# Shaping a minibinder against beta-D-galactosidase

A phenylalanine on a strand of the target, beta-D-galactosidase, offers an aromatic surface within a site otherwise rich in polar and charged loop residues. A 94-residue minibinder is modelled against this site. All structures here are computed, and every effect on binding comes from a calculation on the interface rather than an experiment.

Target: MEFGLSKNHTNNIKVQERIQIALDWLDSKSTEELLAEKIGNKVISDGVELRFQSYDSREYDTMNYETHREHVDIHYMIKGAEWVRWADEGTADQVSEYDPEIEIQFFGHPKSQHGKALLTDRHYATFYPDDLHAAHGVVDGKIGHNRKVVVKVAIN

Starting binder: MSSSAAVFKGSYYAELDDGAELLLKVYRSSRGRLYVYLVYTDEKGSADGFFEVDEDTVFEQVREFFRTEAIWEKIRRFLDKINLNAVLEKLKER

The predicted pose of the binder on its target:
Amino acid sequence: MEFGLSKNHTNNIKVQERIQIALDWLDSKSTEELLAEKIGNKVISDGVELRFQSYDSREYDTMNYETHREHVDIHYMIKGAEWVRWADEGTADQVSEYDPEIEIQFFGHPKSQHGKALLTDRHYATFYPDDLHAAHGVVDGKIGHNRKVVVKVAIN
Amino acid sequence: MSSSAAVFKGSYYAELDDGAELLLKVYRSSRGRLYVYLVYTDEKGSADGFFEVDEDTVFEQVREFFRTEAIWEKIRRFLDKINLNAVLEKLKER
């Protein structure tokens, strides 16, 4: 499934190859193997970094959206459930200036074109630099503990 | 002037005795709104959050995002050690 502004479509072969490398690596592991990983950050190929995460889901009303300028995000659920939310570029006001040390700019909630998807075991969502996104969303008001990988795919 | 976006003001880092790591970054808008970005990392992975805070309620606000009691106690000690309330008070100038 793909959804976005038609003019923002891209055919960046290097990025698509890196996305495939990441998803193939994750799919080569069982859920049990992924849960046993004790790695904060792991570079598996040039421009492909895995960030293993362990956290509780959070209430949407207290969240901000974010963007990255130099990486594609892949949110890959190992075990758990959360809402991942996206919005078109320009639909929310900036909250922070871009911080290059963490490679993030924070935004408020979207005023127009936006959506959400339920991210559960072995599902993924890809967010390109122009995408506003907010993850960690609590499902049905029930805080759950999630084990997820965020893949950072370099665009250069 | 078209935006009052929060600007980075400082960062704090600790590696704990058990090998866990904490990073906190503080931001302030021109109108005095305060934000923190907090990252907790241990052997199981990382967790991060960005939230608007007040010097009087920051501990409660951060706890709502890091509810696992063992993790919260590590974060609370870190926030105490950096004296985050005083940091936020000072940034909330005039």

Each step makes substitutions in the parent sequence, meaning the best design so far, and is compared with it.

## The central sheet and first helix

Problem: Binder Y37, on strand 3, rests against target I102, I104 and F106. Would you expect Y37→G to loosen the binder's hold?

Solution: Yes, the predicted hold loosens greatly, and Y37 stays. The variant cannot be placed reliably on the target. Glycine probably uncovers the hydrophobic patch and may also destabilize the strand.

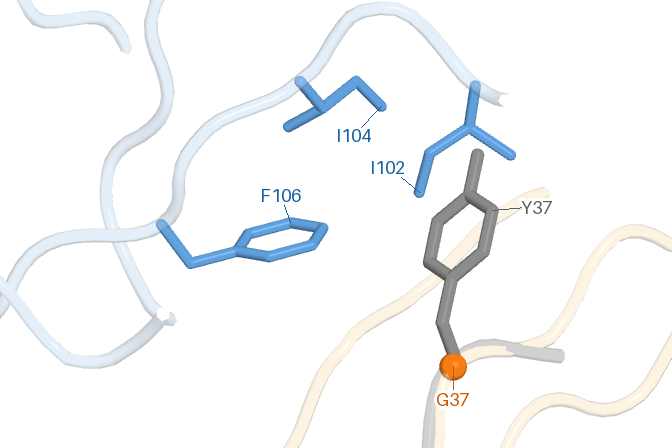
Y37→G overlaid on the parent's pose near target I102, I104 and F106, with the old side chain gray, the new residue orange and target residues blue. Only one of the repeated predictions is pictured each time, with dashes for its possible hydrogen bonds; the discussion ignores those that don't recur across predictions.

Problem: Binder F65, on helix 1, lies against target R58 and T62. Is F65→D bad news for binding?

Solution: Yes, predicted binding falls, so the parent sequence stands. D65 finds no lasting partner, and although binder A5 gains a contact, A6, Y37 and S46 lose some of theirs. Aspartate could attract arginine, but it seems too short to replace the ring's broad surface.

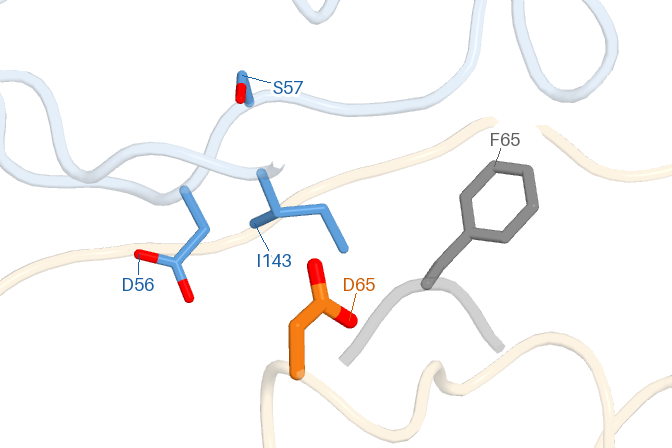
F65→D with target D56, S57 and I143.

Problem: Binder G45, on strand 4, only grazes target F52, Q53 and S54. How does G45→Y change binding?

Solution: It boosts predicted binding and enters the parent sequence. Y45 settles against target Y55 and H145, while binder K44 and S46 gain hydrogen bonds to target S54. The ring probably fills unused space, outweighing contacts lost by binder Y37, S46 and A47.

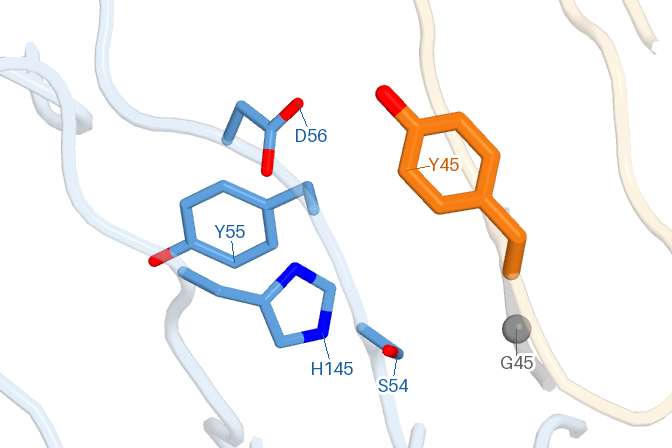
G45→Y with target S54, Y55, D56 and H145.

## The amino terminus, sheet and neighboring helix

Problem: Binder M1 touches target E97, and binder Y27, on strand 2, leans on and hydrogen-bonds to target D99. Is the M1→S/Y27→K variant a stronger binder than the parent sequence?

Solution: No, it is predicted to be much weaker and is dropped. K27 touches target S96 and forms a salt bridge with D99, but S1 has no stable contact. Binder A5 leaves target Q94 and S96, and binder A6 loses its backbone bond to V95. The new charge pair apparently cannot offset a loosened terminal loop, though neither substitution can be blamed alone.

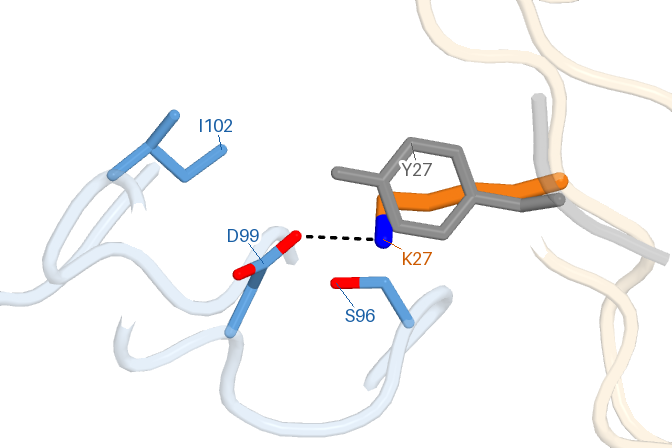
Y27→K with target S96, D99 and I102.

Problem: Binder A6, in the terminal loop, pairs its backbone with target V95 and E97 and sits against S96. Binder Y45 meets target Y55 and H145. Does A6→V/Y45→P improve or worsen binding?

Solution: It sharply worsens predicted binding and is discarded. No dependable bound arrangement emerges. Valine may crowd the backbone pairing, while proline removes the aromatic ring and may distort strand 4. Their effects cannot be separated.

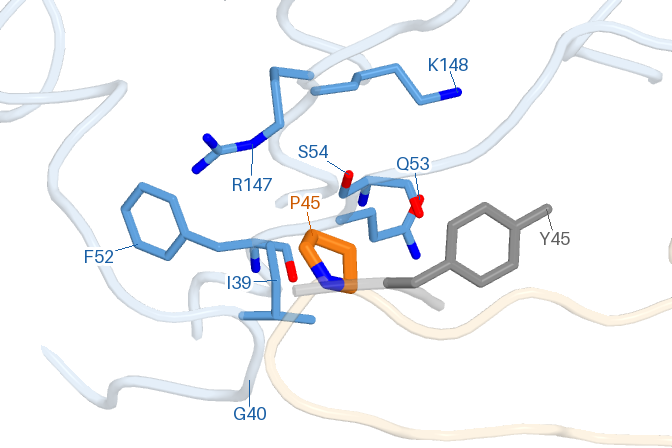
Y45→P overlaid on the parent's pose, with target residues including F52, Q53 and S54.

Problem: Binder A47, on strand 4, now has no consistent partner, and binder F65 rests on target R58. How would A47→D/F65→Y change engagement with the target?

Solution: It strengthens modelled engagement, and both substitutions are carried forward. D47 lies against target Y55 and forms a salt bridge with R58. Y65 contacts target R58 and T62 and makes a backbone hydrogen bond with R58. Giving the arginine both an opposite charge and a ring plausibly helps, but each substitution's share is unknown.

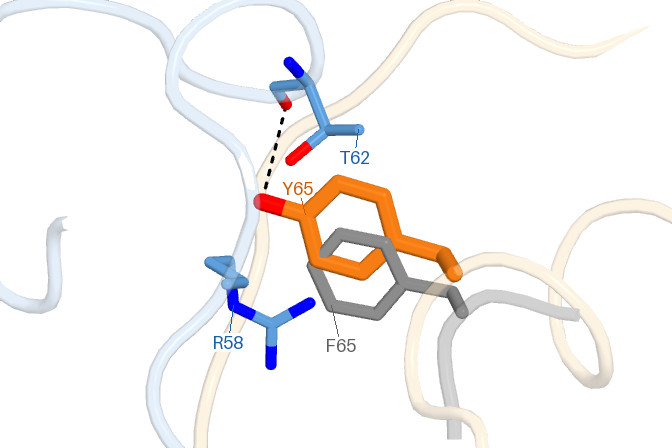
F65→Y with target R58 and T62.

Problem: Binder A6 still sits against target S96, with backbone bonds to V95 and E97. Would you expect A6→W to loosen the hold?

Solution: Yes, the computed hold loosens severely, and alanine is retained. W6 merely brushes target E97, and binder A5 and Y27 lose some packing. Tryptophan is probably too bulky to let the two backbones meet.

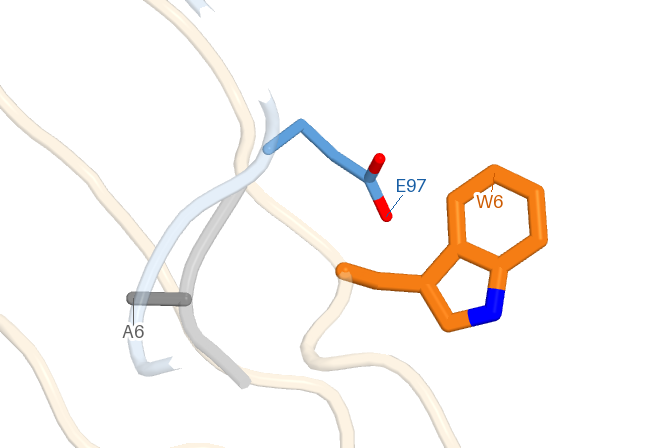
A6→W with target E97.

## The periphery and the target's acidic loop

Problem: Binder S2, in the terminal loop, skims target Q94. Is S2→N bad news for binding?

Solution: No, the prediction is neither good nor bad, and the parent sequence is kept. N2 makes no persistent contact, which suggests that this position contributes little.

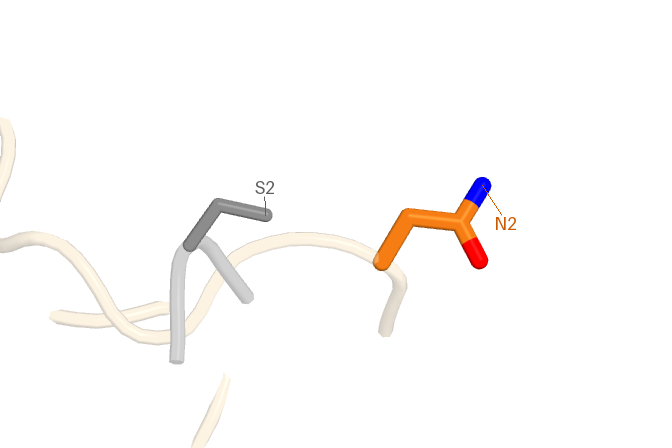
S2→N, with no target residue close enough to draw.

Problem: Binder D80, on helix 2, has no regular contact with the target. How does D80→N change binding?

Solution: It leaves predicted binding about as is and is not adopted. N80 also lacks a target partner, so the charge removed probably lies too far away to matter.

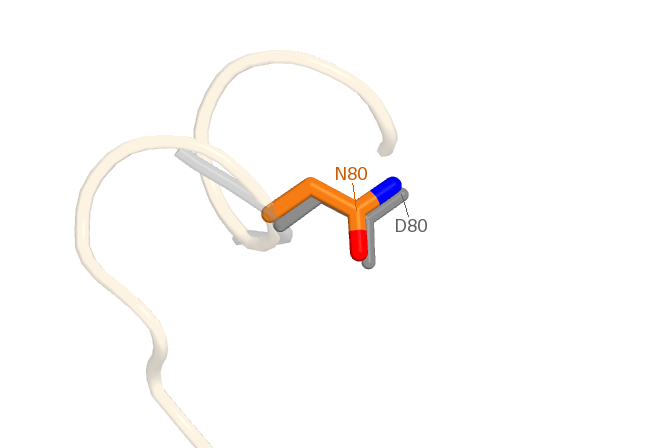
D80→N, with no target residue in range.

Problem: Binder K25, on strand 2, forms salt bridges with target D99 and E101 and lies along I102. Is the K25→N variant a stronger binder than the parent sequence?

Solution: No, it is predicted to be weaker, so K25 remains. N25 hardly reaches target D99 and I102. Short, neutral asparagine likely fails to supply either the charge for the acids or the hydrocarbon stem for the isoleucine.

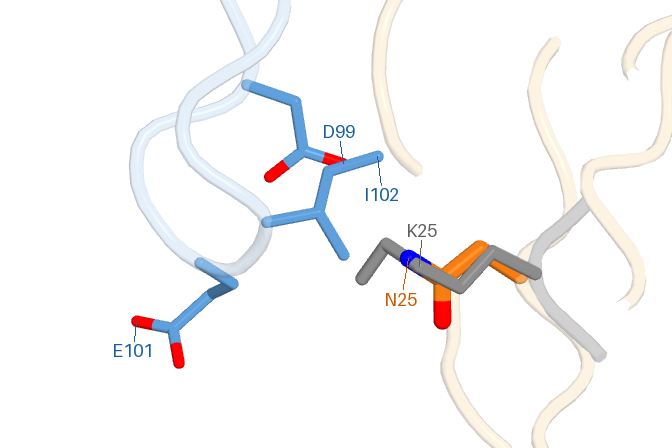
K25→N with target D99, E101 and I102.

Problem: Binder S2 lightly touches target Q94, while binder A86, on helix 3, has no stable target contact. Does S2→N/A86→K improve or worsen binding?

Solution: Neither; it looks neutral in the prediction, and the pair is set aside. Neither new residue engages the target, presumably because both lie outside the working interface.

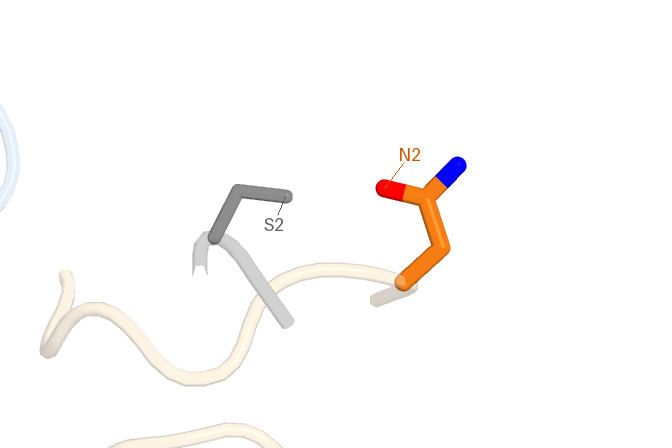
S2→N, with no target residue near enough to show.

## The rim of the interface

Problem: Binder F66, next to Y65, makes only glancing contact with target R58. How would F66→I change engagement?

Solution: It weakens predicted engagement, and F66 stays. I66 holds no target contact, and binder Y45 comes away from target Y55. The phenylalanine may brace the binder's shape, but its direct contacts do not explain the result.

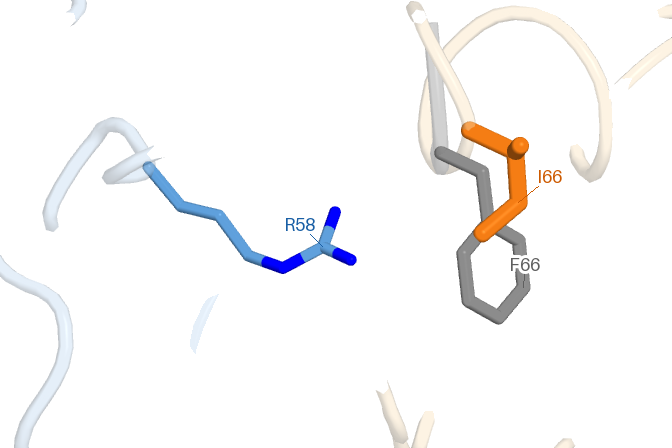
F66→I with target R58.

Problem: Binder L23, on strand 2, grazes target I102, and binder R67, in a loop, grazes target E59 and I143. Would you expect L23→G/R67→I to loosen the hold?

Solution: No, the modelled hold is essentially unchanged, and the parent sequence stands. Both positions lose their faint contacts, and binder Y65 loses its backbone hydrogen bond with target R58. These interactions appear to add little.

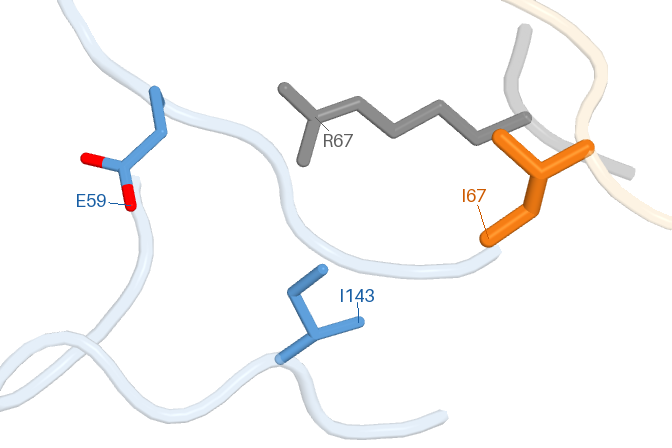
R67→I with target E59 and I143.

Problem: Binder K44, in the loop before strand 4, makes a backbone hydrogen bond to target S54. Is K44→Y bad news for binding?

Solution: No, predicted binding is much the same, and lysine is kept. Y44 makes the same bond, likely because a main-chain interaction depends little on the side chain.

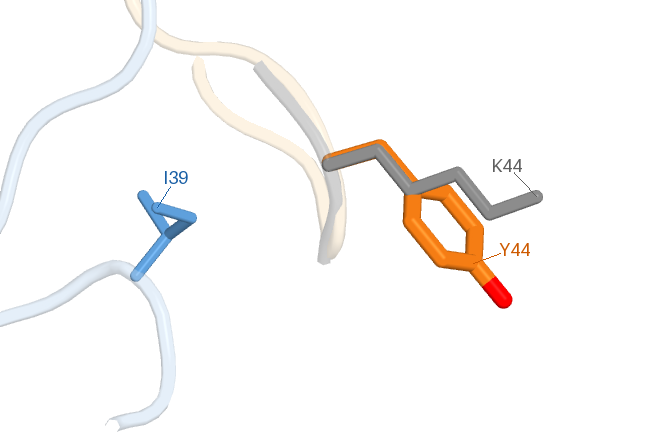
K44→Y with target I39.

## Along the target loop from V95 to E101

Problem: Binder A6 bonds to the backbone of target V95 and E97 and touches S96. Binder Y35, on strand 3, covers target V95. How does A6→S/Y35→M change binding?

Solution: It erodes predicted binding heavily and is rejected. S6 keeps alanine's contacts and adds a hydrogen bond to the V95 backbone. However, M35 loses touch with the target, and binder V7 and Y27 stop packing against target E97 and D99, respectively. The missing ring is a plausible cause, though serine may also shift the loop.

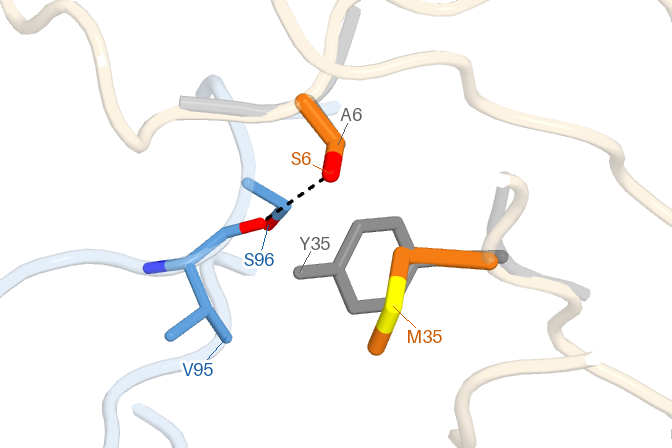
A6→S/Y35→M with target V95 and S96.

Problem: Binder F8, on strand 1, just reaches target D99 and E101. Is the F8→Y variant a stronger binder than the parent sequence?

Solution: No, it is predicted to be about equivalent and is not taken up. Y8 touches the same acids just as lightly, so its hydroxyl apparently finds no useful bond.

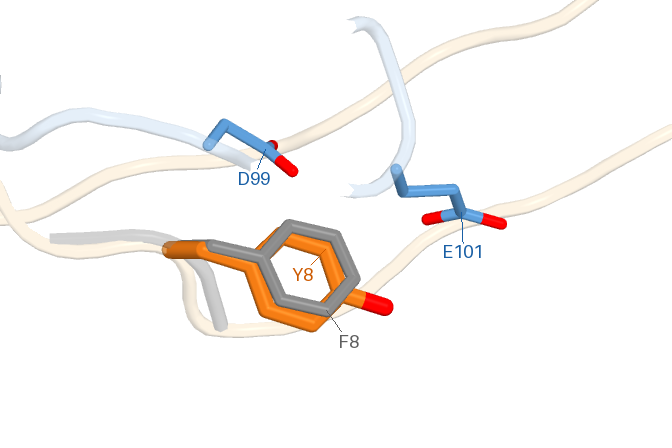
F8→Y with target D99 and E101.

## The whole interface

The best design carries G45→Y/A47→D/F65→Y and is predicted to bind far better than the starting binder, with a confidently modelled interface.

Final binder: MSSSAAVFKGSYYAELDDGAELLLKVYRSSRGRLYVYLVYTDEKYSDDGFFEVDEDTVFEQVREYFRTEAIWEKIRRFLDKINLNAVLEKLKER

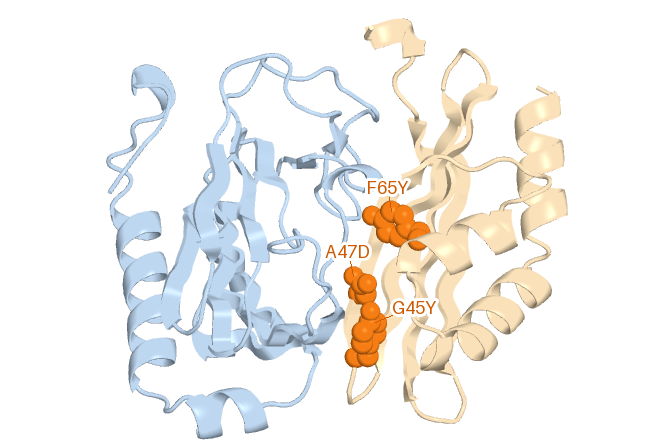
The final complex, with the target pale blue, the binder pale orange and side chains that differ from the start as orange spheres.

Along the target's stretch from V95 to F106, the predictions favor a small alanine at binder position 6 for backbone pairing, a long positive side chain at 25 for target D99 and E101, and an aromatic ring at 37 for target I102 and F106. They also support keeping binder Y27 and Y35, although each is changed only alongside another residue. Binder F50 contacts target N64, V95 and F106 but remains untested.

Across the site, they favor tyrosine at binder position 45 against target Y55 and H145, beside backbone bonds to target S54. Around target R58, they favor an acid at binder position 47 together with a ring at 65, with phenylalanine retained at 66.

The changes to avoid are bulk at binder position 6, glycine at 37, a short neutral residue at 25, aspartate at 65 and probably proline in strand 4. The substitutions tried at 2, 8, 23, 44, 67, 80 and 86 make little predicted difference.